# Side-chain preferences of a minibinder against a Halogeometricum DUF7344 protein

A phenylalanine projecting from a helix marks the binding site on the target, a DUF7344 domain-containing protein from Halogeometricum. The surrounding surface includes histidines, a valine and several positively charged side chains.

Target sequence: MDGNSEQFRLLSQRRRLVVLSVLRERDEPTTLDELATEVGVRELDVPREELTDEQRNRILFSFHHVHIPKLIDADLVEYASSDEESVRLTDEMESVERILDIVFDD

Starting 92-residue minibinder: SYVEKFIKILEEIKKLLKKLGKLSQVESLIDELIEAAKNVEKDAEKFEKKYTKVAKGLNKFPGDEELDKLEEQLAEAYFDILEQEKRKKAAQ

The two are predicted to dock like this:
Amino acid sequence: MDGNSEQFRLLSQRRRLVVLSVLRERDEPTTLDELATEVGVRELDVPREELTDEQRNRILFSFHHVHIPKLIDADLVEYASSDEESVRLTDEMESVERILDIVFDD
Amino acid sequence: SYVEKFIKILEEIKKLLKKLGKLSQVESLIDELIEAAKNVEKDAEKFEKKYTKVAKGLNKFPGDEELDKLEEQLAEAYFDILEQEKRKKAAQ
């Protein structure tokens, strides 16, 4: 299935796996700023208060230009607000749930 | 330098896109961005506009793991250039 093949390749990039894991755990619309903070905390293994604005902005920048567009094009994520500052998982996420379970805690 | 690193990443992207048969679709945009990067101190606004066009064009290709890595590296180098230009301006 061509869609599964593309989705699998998208999941080979760890930052996108972390994005999907955060959204799954929150199970609600999440702002890109908050998502960048959560991803930064996990990737850098630092307390939230030690994450600098520069570190967060680097991640936010890659979301805007690389990762969020690719996740939306694959229909795994959608914008949750008209200003395009919040995202949520789509129902198509079911096809990749097993991969996330294997990678993160099952 | 950050600009040299940025240009090297763009050259790797061109090489990969040539191998994938997709270079002709974005080659002129990438070449324009290379030139804008060389002149970023003179015209940062042009550099930013050209980067945005290239990034948007690259997002339209099917998921390729190697291209995906290069796009992330390019975004990081772009951010470094902007921070360096910001520091130079603040020092004057």

All structures here are computer models, and every effect on binding is predicted from them, not measured. Each step applies one or more replacements to the baseline, the best design up to that point. At the start, binder helices 3 and 4 form the interface.

## The surface around target F61 and H65

Step 1 makes A55→L in binder helix 3, where the alanine only grazes target H65. The variant ranks far lower than the baseline and is dropped. It cannot be placed reliably on the target, so its contacts offer no explanation, although leucine may simply be too large for the space.

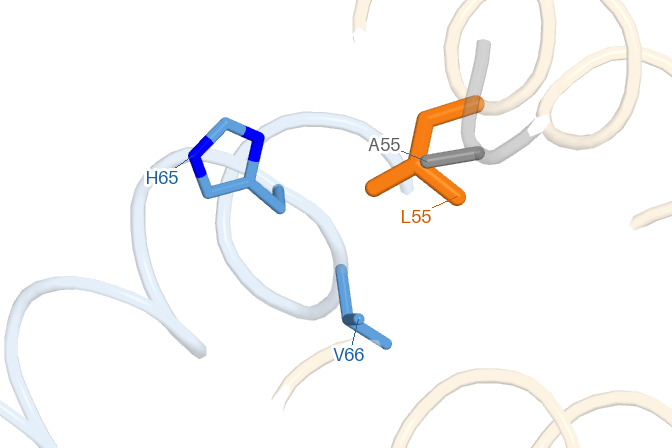
A55→L near target H65 and V66, with the old side chain gray, the new one orange and target residues blue. Throughout, dashed lines are the polar contacts of just the one model drawn; the text goes by what most predictions agree on, which may be fewer bonds.

Step 2, Y51→N, changes a helix 3 tyrosine that rests against target F61 and H65. The result is expected to be a weaker binder, and the tyrosine stays. No dependable bound arrangement emerges. The starting interface may rely on the ring's packing, or asparagine, a poor helix former, may unsettle this segment.

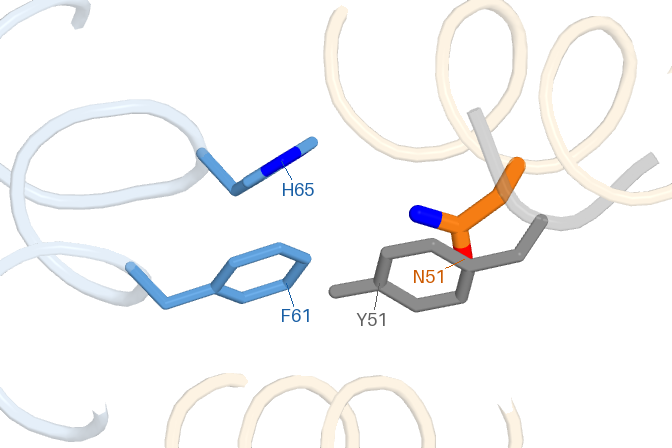
Y51→N beside target F61 and H65.

In step 3, F79→Y adds a hydroxyl to a helix 4 ring lying against target E54, N57, R58 and F61. It ranks about level with the baseline, which is retained. The tyrosine keeps this packing except at E54, and binder P62 gains contact with target E6. Either aromatic ring appears to cover the patch adequately.

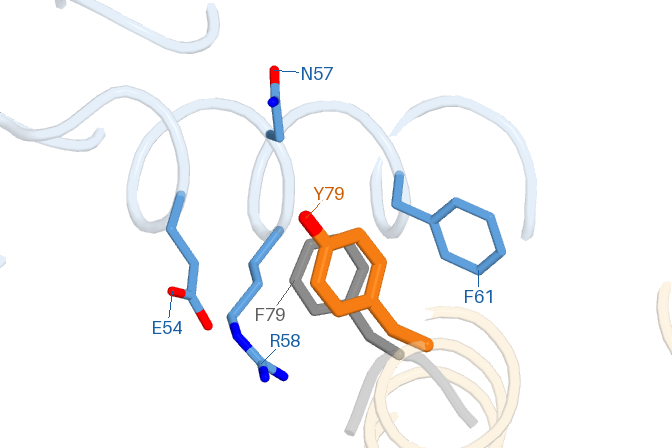
F79→Y among target E54, N57, R58 and F61.

## The binder loop and the acidic face of helix 4

Step 4 introduces G63→F in the loop between binder helices 3 and 4, where glycine makes only glancing contact with target R9. This design outperforms the baseline in silico by a wide margin and takes its place. The new ring packs against target R9 and L10. Elsewhere, binder D68 gains a salt bridge to target K70, and binder E76 settles against target R58. The ring probably extends the interface by covering the leucine and the nonpolar stem of the arginine.

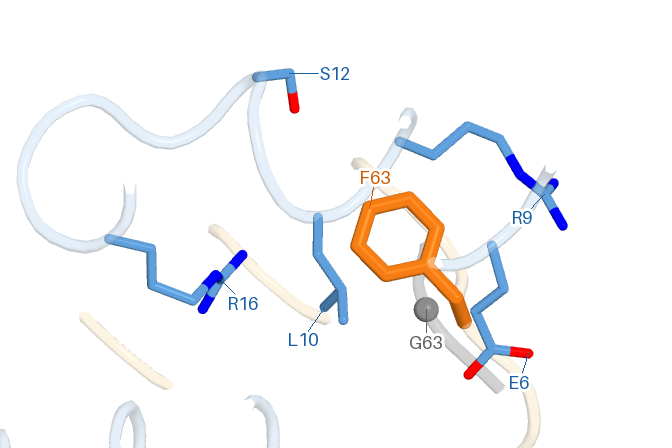
G63→F with target E6, R9, L10, S12 and R16.

Step 5 combines E76→D/E83→M in helix 4. Binder E76 packs and forms a salt bridge with target R58, while binder E83 lies near the like charge of target E54. The pair ranks higher and is carried forward. D76 preserves the interactions with R58, and M83 makes no lasting target contact. Relief of repulsion is a plausible cause, but neither replacement is tested alone.

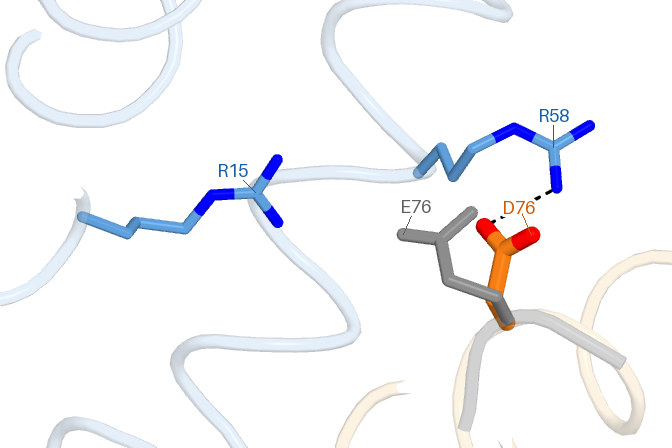
E76→D near target R15 and R58.

Step 6, E72→I, replaces a helix 4 glutamate that forms a salt bridge with target R15 and a hydrogen bond with target H67. The variant is expected to be a stronger binder and becomes the baseline. Isoleucine trades those polar bonds for packing against target Q13 and H67. A carboxylate must shed water to enter an interface, so a nonpolar contact may yield more here.

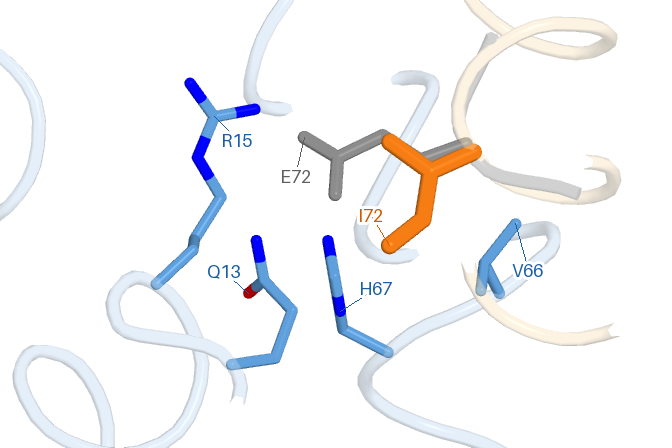
E72→I amid target Q13, R15, V66 and H67.

## The binder's aromatic contacts

Step 7 tests F79→E, at the binder ring that spans target E54, N57, R58 and F61. It underperforms heavily in silico and is discarded. The glutamate retains packing only with F61. Lost aromatic surface is the likely cost, perhaps compounded by a negative charge near target E54.

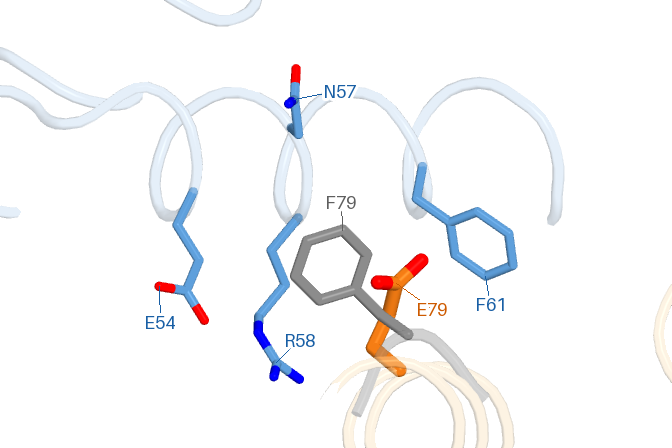
F79→E facing target E54, N57, R58 and F61.

Step 8 makes Y51→S in helix 3, where the tyrosine now leans only on target H65. The ranking is essentially unchanged, and the baseline stands. Serine has no persistent target contact, but binder Y78 comes to rest against H65. That compensation, or the improved interface elsewhere, may explain why the ring is dispensable here although asparagine fared worse in the starting design.

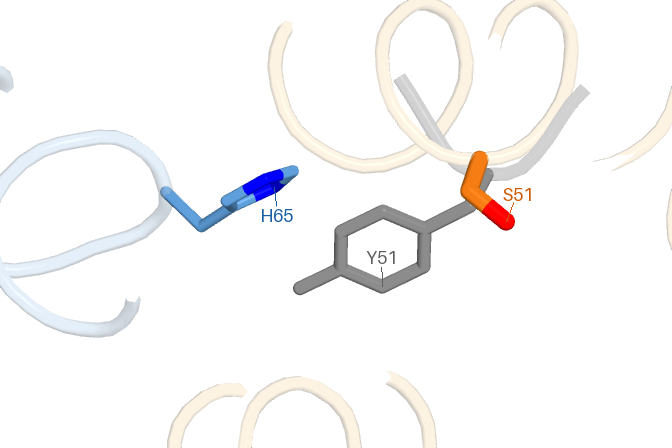
Y51→S next to target H65.

## The region around target R16 and K70

In step 9, D68→S replaces a helix 4 aspartate that forms salt bridges with target R16 and K70. The design is expected to be a much weaker binder and is not kept. Its position on the target is uncertain. A short, neutral serine presumably cannot stand in for a carboxylate between these positive charges.

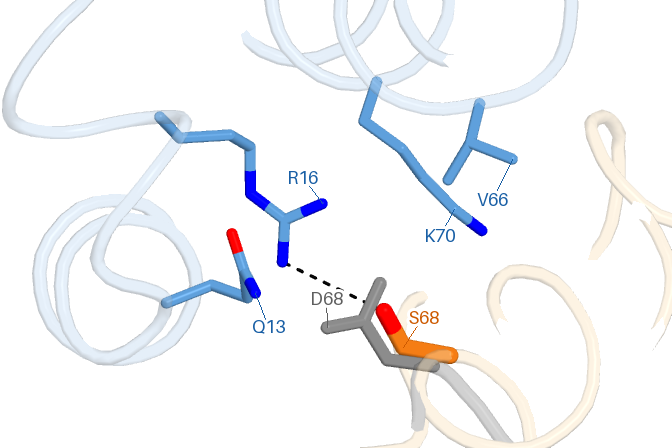
D68→S with target Q13, R16, V66 and K70.

Step 10 pairs N59→L/F79→Q. Binder N59, in helix 3, now only brushes target H65, V66, P69, K70 and D73, while F79 covers target E54, N57, R58 and F61. The combination ranks lower, so neither replacement is adopted. L59 packs against target P69 and K70, and Q79 reaches only R58 and F61. Binder D76 exchanges its salt bridge with R58 for a backbone hydrogen bond. A penalty for losing the ring would agree with step 7, but the leucine's effect cannot be separated out.

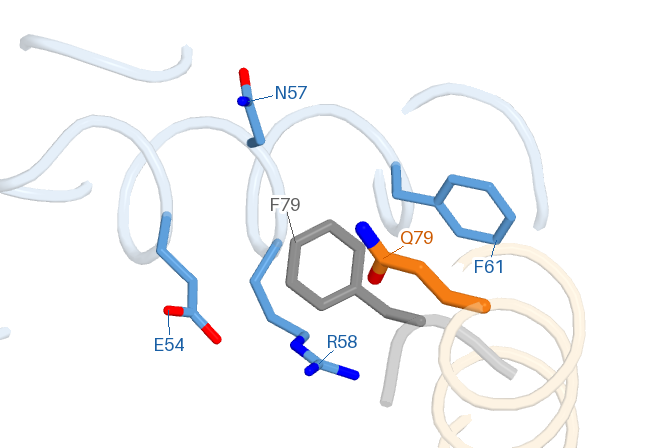
F79→Q beside target E54, N57, R58 and F61.

Step 11 changes neighbours in helix 4, E71→Y/I72→L. Binder E71 touches target V66 and forms a salt bridge with K70, and binder I72 lies against target Q13 and H67. This variant ranks far below the baseline and is set aside. Y71 keeps the V66 contact and hydrogen-bonds to the backbone of target H65, while L72 meets Q13, V66 and H67. However, target K70 loses its salt bridges to binder positions 68 and 71, and binder F79 parts from target E54. The new shapes may shift the helix, though neither can be blamed individually.

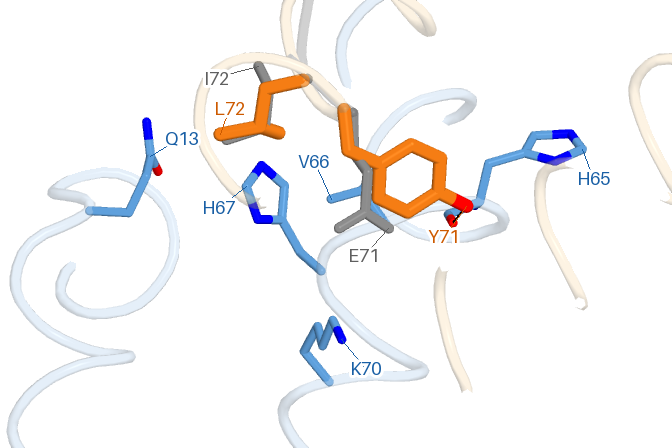
E71→Y/I72→L with target Q13, H65, V66, H67 and K70.

Step 12, D68→N, puts an amide in place of the carboxylate that bridges target R16 and K70. It underperforms in silico, and aspartate remains. N68 hydrogen-bonds to R16 and rests against K70, which also gains a hydrogen bond from binder N59. A similar shape seems to preserve part of the interaction without making up for the missing charge.

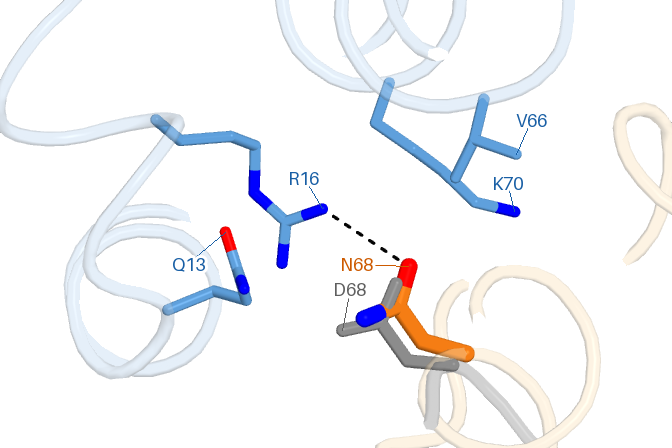
D68→N near target Q13, R16, V66 and K70.

Step 13 applies E71→Q to the binder glutamate that contacts target V66 and pairs with K70. Predicted binding is about the same, and the baseline is left as it is. Glutamine forms a hydrogen bond with K70 and no longer packs against V66. A neutral polar partner may suffice because binder D68 already offers that lysine a negative charge.

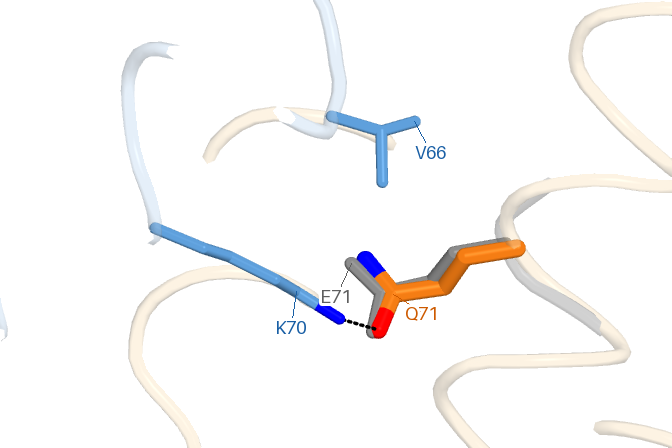
E71→Q beside target V66 and K70.

In step 14, D68→E lengthens the acidic side chain between target R16 and K70 by a methylene group. The variant ranks far lower and is rejected. Glutamate keeps the salt bridge with R16 but merely packs against K70. Taken with the serine and asparagine variants, this suggests that the position needs both the charge and the short reach of aspartate.

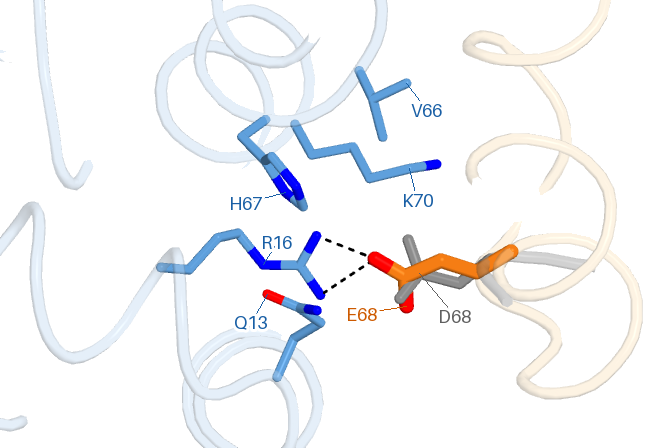
D68→E among target Q13, R16, V66, H67 and K70.

## The binder tyrosines facing target F61 and H65

Step 15, Y51→H, places a smaller ring where the helix 3 tyrosine meets target H65. It performs on a par with the baseline in silico and is not carried forward. Histidine maintains the H65 contact. As with serine in step 8, this version of the interface appears to ask little of position 51.

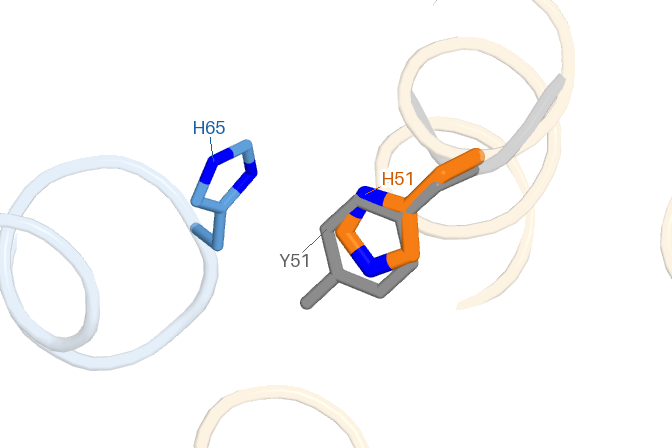
Y51→H alongside target H65.

Step 16 makes Y78→A in helix 4, where the tyrosine lies against target F61. The variant ranks higher and becomes the baseline. Alanine still touches F61, and binder T52 gains packing with target H65. Removing the bulky ring may let the binder helices sit more comfortably against this surface.

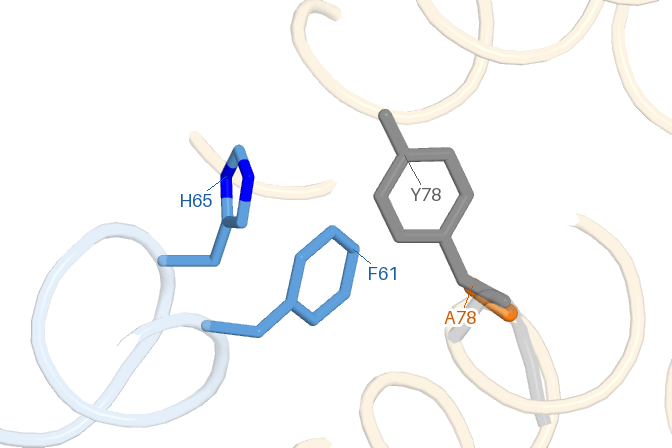
Y78→A near target F61 and H65.

## The whole interface

The best design overall carries G63→F/E72→I/E76→D/Y78→A/E83→M. It is expected to be a much stronger binder than the starting design, and its interface is modelled with confidence.

Final sequence: SYVEKFIKILEEIKKLLKKLGKLSQVESLIDELIEAAKNVEKDAEKFEKKYTKVAKGLNKFPFDEELDKLEIQLADAAFDILMQEKRKKAAQ

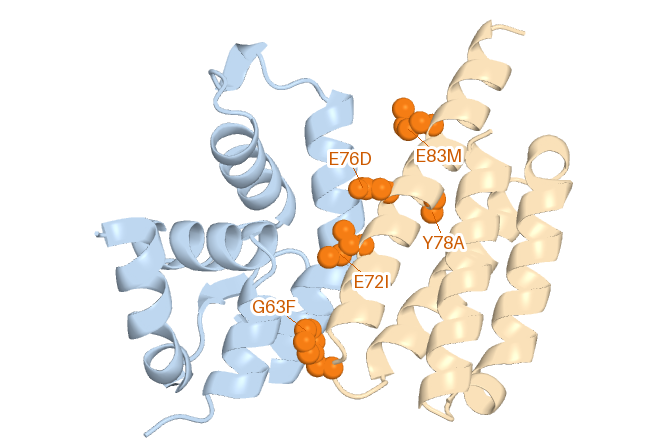
The final complex, with the target pale blue, the binder pale orange and side chains that differ from the start as orange spheres.

The predictions favor a binder that combines well-placed acids with nonpolar packing, mostly along helix 4. Binder position 68 is best served by aspartate, which reaches target R16 and K70 together. Position 79 prefers an aromatic ring, phenylalanine or tyrosine, across target N57, R58 and F61. Phenylalanine at loop position 63 extends the interface to target E6, R9 and L10, and isoleucine at 72 suits target Q13 and H67 better than glutamate does.

Around target F61, the predictions favor alanine over tyrosine at binder position 78, in a patch shared with binder Y51, A75, F79 and L82. Position 71 accepts glutamate or glutamine facing target K70, and position 51 tolerates serine or histidine in the improved designs. In the final model, binder D76 and D80 pair with target R58, while target E54 pairs with binder R87 and no longer faces an acid at 83, although these contributions are not isolated.

The changes to avoid in the binder, by the same predictions, are neutralizing or lengthening D68, exchanging the ring at 79 for an acidic or amide side chain, and enlarging A55 to leucine. Asparagine at 51 is disfavored in the starting design, as is the combination E71→Y/I72→L later on, which adds contacts but strips target K70 of its salt bridges.